The binding site on this bacterial ACT domain-containing protein poses a mixed chemical problem. Its strands and loops display aromatic and aliphatic side chains among acids, lysines and exposed backbone, so a binder must cover greasy patches while satisfying the polar groups beside them.

Target sequence: MLLTSSYNMYFYVFFKNNTTGMFSRILNQIERFGFKVKSIEDISAFADKDYVEIYIHVVEDIGIAKKVENKIKKIIDVIDCQFILKIK

The starting minibinder has 72 residues and meets the site with helices 1 and 3: DEVEALRLVVDYLRREIARLGGLLDSEEGFRALVESAVDIAKERDGSISRRRLETIVERLARRILRELRDQQ

Predicted complex (target, then binder):
């Protein structure tokens, strides 16, 4: 029915970048559960450099995004995470 | 701690944005939401600057509102 090429599929992650390896921890959760990462986009707009917002684009929705969201939210210093499926 | 205060803010914003819906189309309604969320963060961690919180909370509120409306 729906073509995956018609959708932007990404994780939004908002975190405080206090600790070395925050990107690795976030990416590990996404890849561990089988998502293939397409790109990473820094969308931060805060003057405070400690806060980071990123989009992590994935190739396809594999049906477990909510589980991965919850895992990422439990990483120390992660404030919010949401999987987004958006028509181009 | 600041991260925990902001986690509470995110939870609050998701609930209230879903509940209030169209009332947030007005600037007055949106500002009231932001101020309420800032108050929650201040009560959790009183050492956080109100001005800094307003900036962060407003950005979070606009993002959460946009995402909810795009998913409908």
């Amino acid at each position: 029915m729906l073509l995956t090429s018609s959708y932007n599929m990404y994780f939004y992650v908002f975190f405080k970048n206090n600790t070395t390896g925050m990107f690795s921890r976030i990416l590990n959760q996404i890849e561990r559960f089988g998502f293939k990462v397409k790109s990473i986009e820094d969308i931060s707009a805060f003057a405070d450099k400690d806060y980071v917002e990123i989009y992590i684009h994935v190739v396809e929705d594999i049906g477990i995004a909510k589980k991965v969201e919850n895992k990422i939210k439990k990483i120390i210093d992660v404030i919010d995470c949401q999987f987004i499926l958006k028509i181009k | 701690d600041e991260v925990e205060a902001l986690r509470l803010v995110v939870d609050y914003l998701r609930r209230e944005i879903a509940r209030l819906g169209g009332l947030l189309d007005s600037e007055e309604g949106f500002r009231a939401l932001v101020e309420s969320a800032v108050d929650i963060a201040k009560e959790r961690d009183g050492s956080i600057s109100r001005r800094r919180l307003e900036t962060i909370v407003e950005r979070l509120a606009r993002r959460i509102l946009r995402e909810l409306r795009d998913q409908q």

All structures and effects here come from computational prediction of the interface, not from measurement. Each design is built on and compared with the reference, the best design so far, which is initially the starting sequence. Residues belong to the binder unless marked as the target's.

## Design 1: p.Val3Glu

Basically, p.Val3Glu pushes predicted binding sharply downward. In helix 1, Val3 rests against target Lys16 and Asp77. Glutamate keeps both contacts and hydrogen-bonds to target Asn18, but puts a negative charge beside that aspartate. Repulsion probably contributes, along with the loss of Glu2's salt bridge to target Lys16 and some of Arg7's bonds to the target backbone.

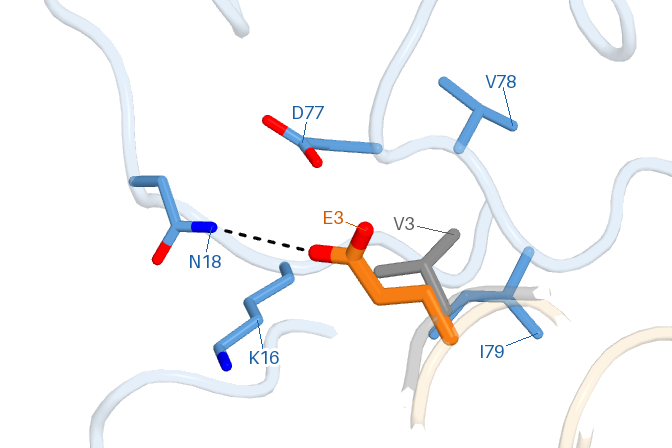
Close-up of p.Val3Glu, with the old side chain gray, the new one orange, and target residues including Lys16, Asn18 and Asp77 blue. Only one of the repeated predictions is pictured each time, with dashes for its possible hydrogen bonds; the text goes by what most predictions agree on, which may be fewer bonds.

## Design 2: p.Glu67Gln

For the binder in complex with the target, p.Glu67Gln is predicted to enhance affinity. This helix 3 position stays against target Ile84 and exchanges target Gln82 for Tyr12, while Arg63 gains a salt bridge to target Glu53. Removing a charge one turn away may free that arginine to pair differently. This design becomes the reference.

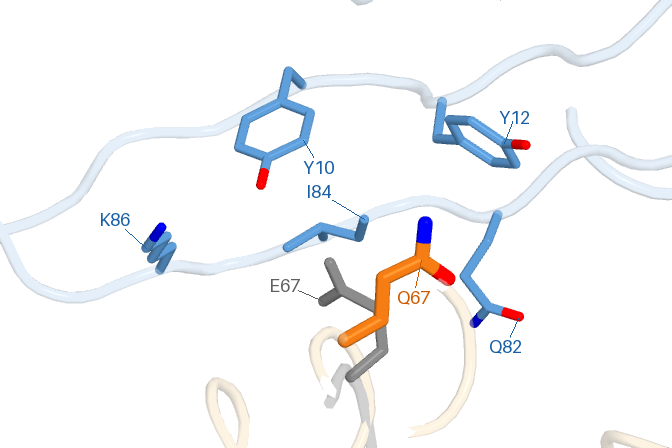
p.Glu67Gln with target Tyr12, Gln82 and Ile84.

## Design 3: p.Arg7Gln and p.Arg14Gln

Put simply, p.Arg7Gln with p.Arg14Gln is expected to make the binder stick far less tightly. On helix 1, Gln7 keeps the hydrogen bond to the backbone of target Val78 but loses the one to Ile75. Gln14 gives up arginine's salt bridge to target Asp80 and hydrogen bond to target Gln82. Shorter, neutral side chains may lack the necessary reach, though their separate effects are unresolved.

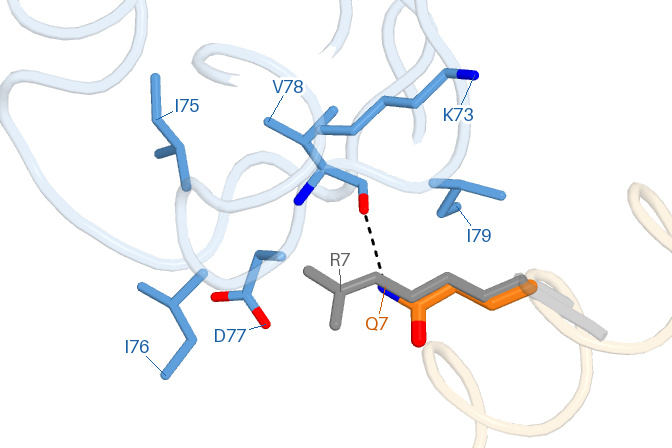
p.Arg7Gln with target Ile75, Val78 and Ile79.

## Design 4: p.Thr55Glu

Modeling suggests that with p.Thr55Glu the binder retains about the same affinity. Neither side chain at this helix 3 position makes lasting contact with the target, which probably explains why the added charge matters little. The reference keeps threonine.

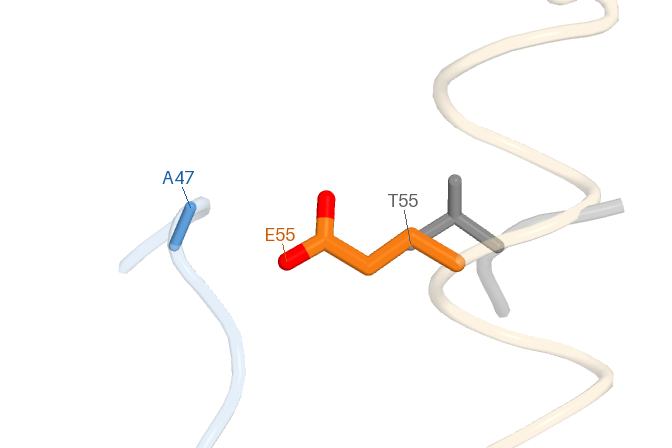
p.Thr55Glu with target Ala47.

## Design 5: p.Asp70Lys

When it comes to p.Asp70Lys, predicted binding gets worse. Near the end of helix 3, Asp70 forms a salt bridge with target Lys86. Lysine places two positive charges together instead, likely turning attraction into repulsion.

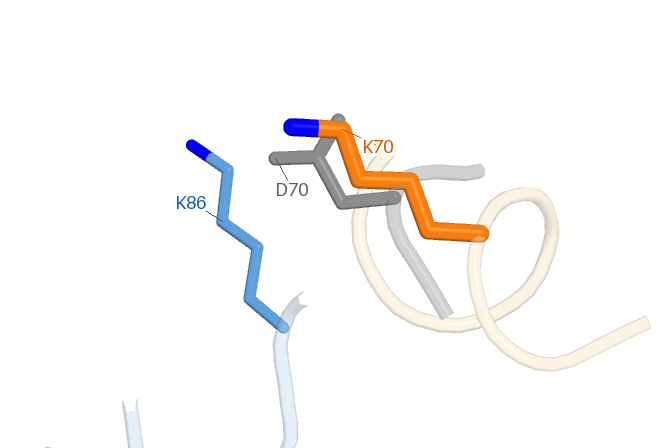
p.Asp70Lys with target Lys86.

## Design 6: p.Val10Tyr and p.Arg59Val

Together, p.Val10Tyr and p.Arg59Val push computed binding steeply downward. In helix 1, Tyr10 adds a hydrogen bond to target Asp80, which valine only leans against. In helix 3, Val59 still touches target Phe46 but loses arginine's contact with target Ala45 and salt bridge to target Glu53. Either the ring's bulk or the missing charge pair could be responsible.

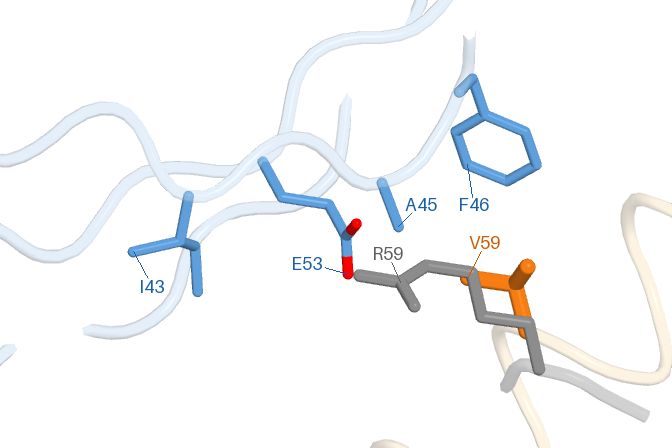
p.Arg59Val with target Ala45, Phe46 and Glu53.

## Design 7: p.Val10Thr and p.Leu60Ile

In the modeled complex, p.Val10Thr with p.Leu60Ile is an affinity-enhancing change. Threonine is about valine's size and keeps the contact with target Asp80, while its hydroxyl allows a hydrogen bond to the backbone of target Ile79. In helix 3, Ile60 lies against target Phe14 as leucine does. The new bond is a plausible cause, although this pair alone cannot show it. Both substitutions enter the reference.

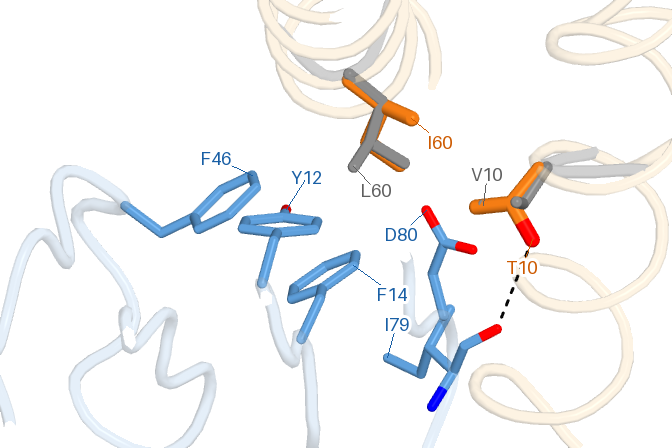
p.Val10Thr and p.Leu60Ile with target Phe14, Ile79 and Asp80.

## Design 8: p.Val3Glu and p.Asp70Ala

Combining p.Val3Glu and p.Asp70Ala is predicted to make the binder hold less tightly. Unlike valine, Glu3 forms a salt bridge with target Lys16, but it again sits near the like charge of target Asp77. Ala70 touches target Lys86 without aspartate's ionic pairing. Both changes may carry an electrostatic cost.

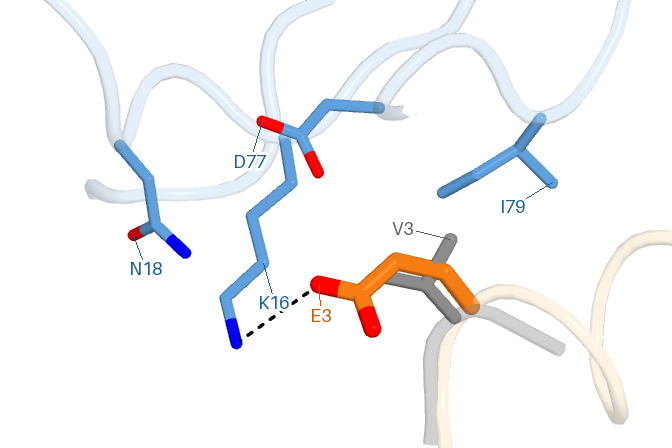
p.Val3Glu with target Lys16, Asp77 and Ile79.

## Design 9: p.Thr10Ile and p.Leu23Pro

Modeling suggests that with p.Thr10Ile and p.Leu23Pro the binder loses affinity. Ile10 nestles against target Ile79 and Asp80 but has no hydroxyl to continue threonine's backbone bond. Position 23 lies in a loop and has no stable target contact either way. The lost bond is a likely cause, though proline could also alter the binder's fold.

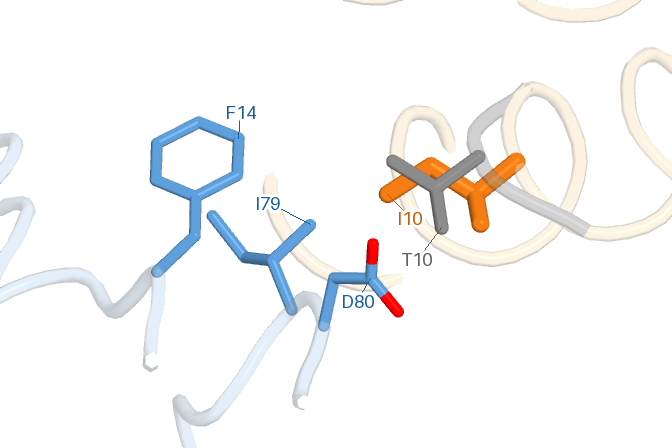
p.Thr10Ile with target Phe14, Ile79 and Asp80.

## Design 10: p.Arg52Lys and p.Arg66Gln

With p.Arg52Lys and p.Arg66Gln, both in helix 3, predicted binding stays about where it is. Lys52 only grazes target Asp48, with which arginine forms a salt bridge, while Gln66 removes a positive charge near target Lys86. A lost attraction and a relieved repulsion may cancel, or both may be minor. Neither substitution is kept.

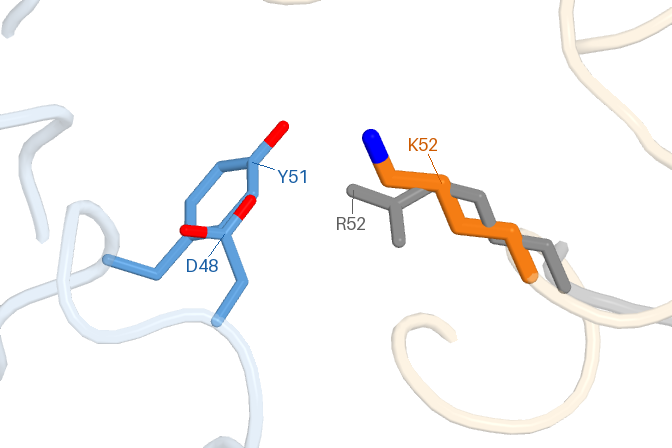
p.Arg52Lys with target Asp48 and Tyr51.

## Design 11: p.Thr10Val

Basically, p.Thr10Val pushes expected binding downward. Valine preserves the contact with target Asp80 but cannot bond to the backbone of target Ile79. Because Ile60 stays in place, this reversion isolates threonine's contribution and points to its hydroxyl as the useful feature.

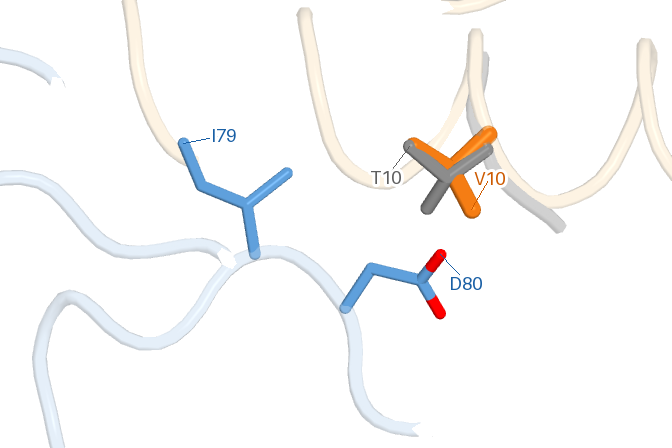
p.Thr10Val with target Ile79 and Asp80.

## Design 12: p.Arg14Tyr

For the binder in the complex, p.Arg14Tyr is computed to reduce affinity. Tyrosine still reaches target Asp80 and Gln82, but offers the acid a hydrogen bond in place of a salt bridge and no longer bonds to the amide. Thr10 also loses its bond to the target backbone. A neutral ring seems a poor replacement for a positive charge here.

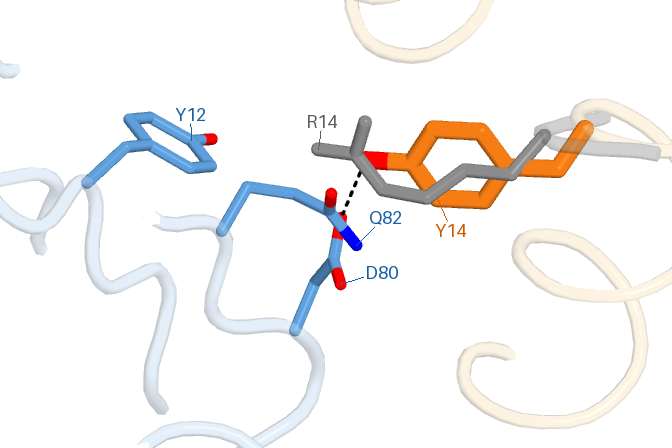
p.Arg14Tyr with target Tyr12, Asp80 and Gln82.

## Design 13: p.Arg14Lys and p.Arg63Ile

Put simply, p.Arg14Lys with p.Arg63Ile makes the modeled binder stick much less tightly. Lys14 keeps the salt bridge to target Asp80, but loses target Gln82 and approaches the positive target Lys73. Ile63 still touches target Tyr12, without arginine's salt bridge to target Glu53 or bond to the backbone of target Ile43. Arginine's ability to engage several partners may matter at either position.

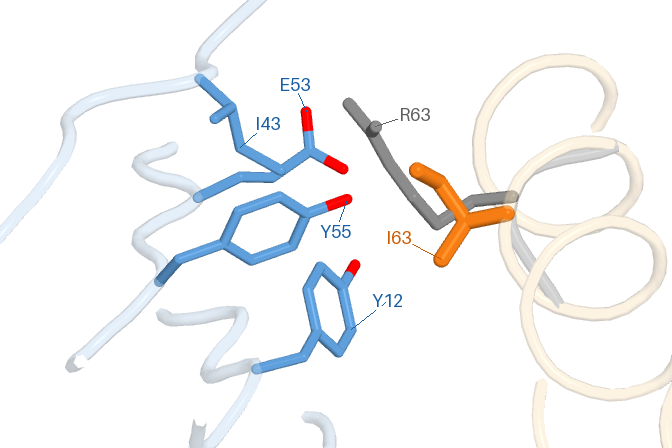
p.Arg63Ile with target Tyr12, Ile43 and Glu53.

## Design 14: p.Gln71Glu

Modeling suggests that p.Gln71Glu costs the binder affinity. At the end of helix 3, Gln71 lies against target Ile84, whereas glutamate only skims the target strand from Gln82 to Leu85. A carboxylate is harder to strip of water than an amide, which may disfavor it beside this hydrophobic side chain.

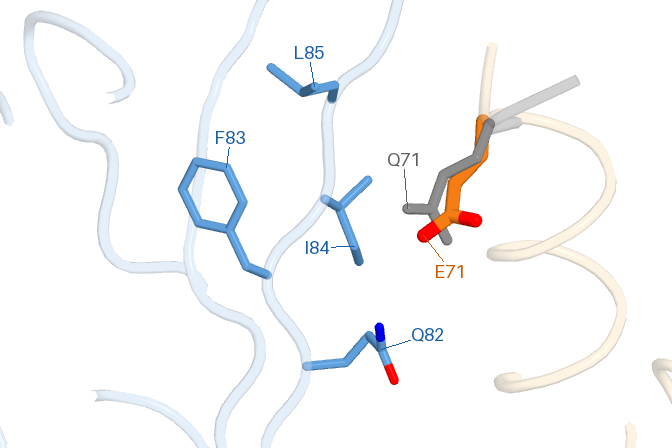
p.Gln71Glu with target Gln82, Phe83, Ile84 and Leu85.

## Design 15: p.Arg52Glu and p.Asp70Glu

When it comes to p.Arg52Glu with p.Asp70Glu, predicted binding gets far worse. Glu52 replaces the salt bridge to target Asp48 with two neighboring acids, while Glu70 preserves the pairing with target Lys86. Thr10 also loses its bond to the target backbone. The charge reversal looks the likelier cause, but is not tested alone.

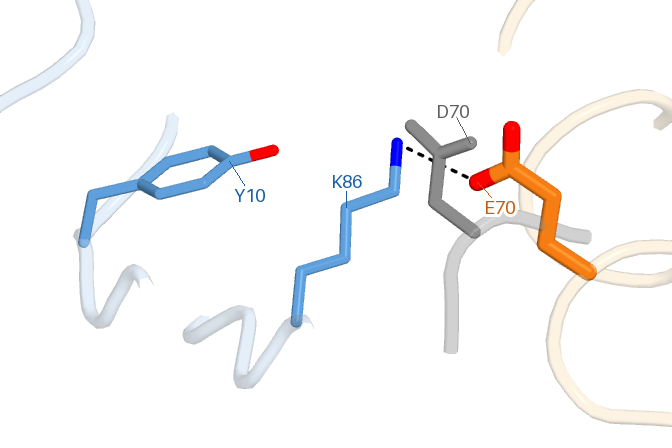
p.Asp70Glu with target Tyr10 and Lys86.

## Design 16: p.Thr10Ile and p.Asp70Ser

Together, p.Thr10Ile and p.Asp70Ser drive computed binding far downward. Ile10 touches target Ile79 but forfeits the hydrogen bond to its backbone, and Ser70 lets go of target Lys86. Removing a polar anchor from each helix plausibly compounds the cost.

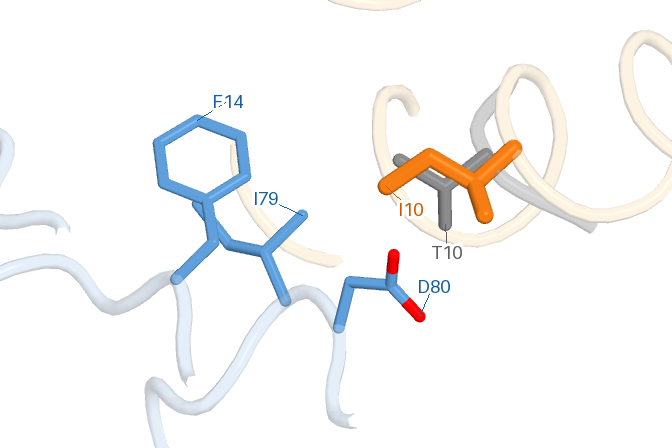
p.Thr10Ile with target Phe14, Ile79 and Asp80.

## Design 17: p.Arg7Phe and p.Ile60Leu

In the modeled complex, p.Arg7Phe with p.Ile60Leu is roughly affinity-neutral. Phe7 stays against target Ile79 but lacks arginine's bonds to the backbone of target Ile75 and Val78. Leu60 keeps target Phe14 and also reaches target Phe46. Those hydrogen bonds may be dispensable, or nonpolar contact may compensate for them. The reference is unchanged.

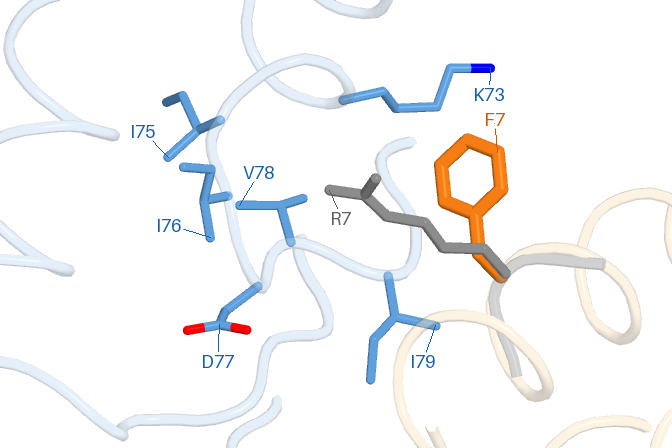
p.Arg7Phe with target Ile75, Val78 and Ile79.

## Design 18: p.Thr10Tyr

Put simply, p.Thr10Tyr is predicted to loosen the binder's grip greatly. Tyrosine hydrogen-bonds to target Tyr12 and spreads over target Phe14, Ile79 and Asp80, but gives up threonine's backbone bond. The contacts alone do not explain so large a drop; the ring may be too bulky for this position.

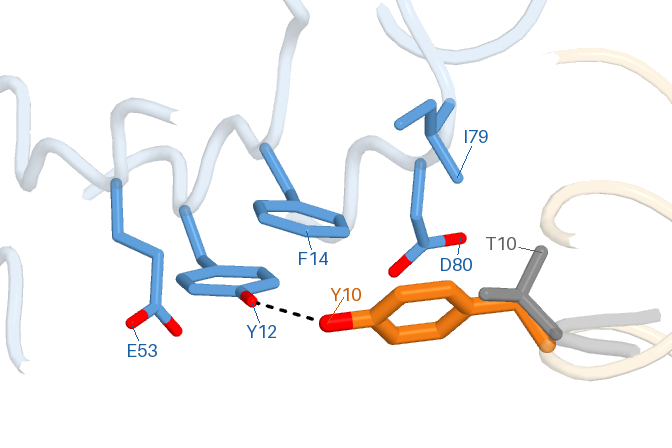
p.Thr10Tyr with target Tyr12, Phe14, Ile79 and Asp80.

## Design 19: p.Arg14Ile and p.Gln71Leu

Modeling suggests that with p.Arg14Ile and p.Gln71Leu the binder loses a great deal of affinity. Neither new side chain settles on the target, so position 14 abandons target Asp80 and Gln82, and position 71 leaves target Ile84. Thr10's bond to the target backbone also disappears. Hydrophobic side chains apparently offer little without a surface to rest on.

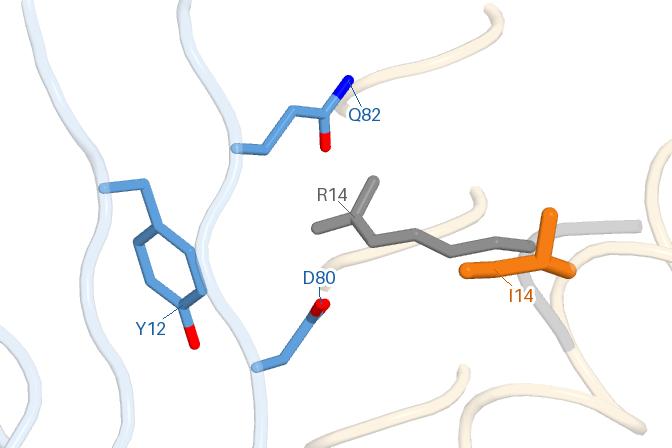
p.Arg14Ile with target Tyr12, Asp80 and Gln82.

## The final design and what the target favors

Design 7 is the best overall, carrying p.Val10Thr, p.Leu60Ile and p.Glu67Gln. It is predicted to bind far better than the starting design, and its interface is modeled with confidence.

Final sequence: DEVEALRLVTDYLRREIARLGGLLDSEEGFRALVESAVDIAKERDGSISRRRLETIVERIARRILRQLRDQQ

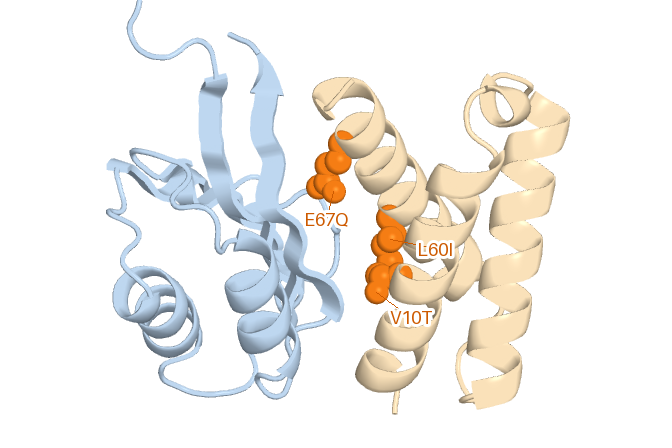
The final complex, with the target pale blue, the binder pale orange and side chains that differ from the start as orange spheres.

On helix 1, the predictions favor a small hydrogen-bonding side chain at position 10, where threonine reaches the backbone of target Ile79, and arginine at 14 to engage target Asp80 and Gln82. Valine suits position 3 better than an acid. Position 7 seems more permissive, accepting phenylalanine against target Ile79, at least alongside Leu60.

On helix 3, they favor neutral glutamines at 67 and 71 beside target Ile84, and an acid at 70 facing target Lys86. Isoleucine or leucine at 60 covers target Phe14. Arginines at 59 and 63, which pair with target Glu53, appear worth keeping, though that evidence comes from paired substitutions.

The predictions disfavor new like-charge pairs: an acid at 3, lysine at 70 and probably an acid at 52. They also disfavor a bulky ring at 10 and trading salt bridges for nonpolar side chains, even where the replacement still touches the target.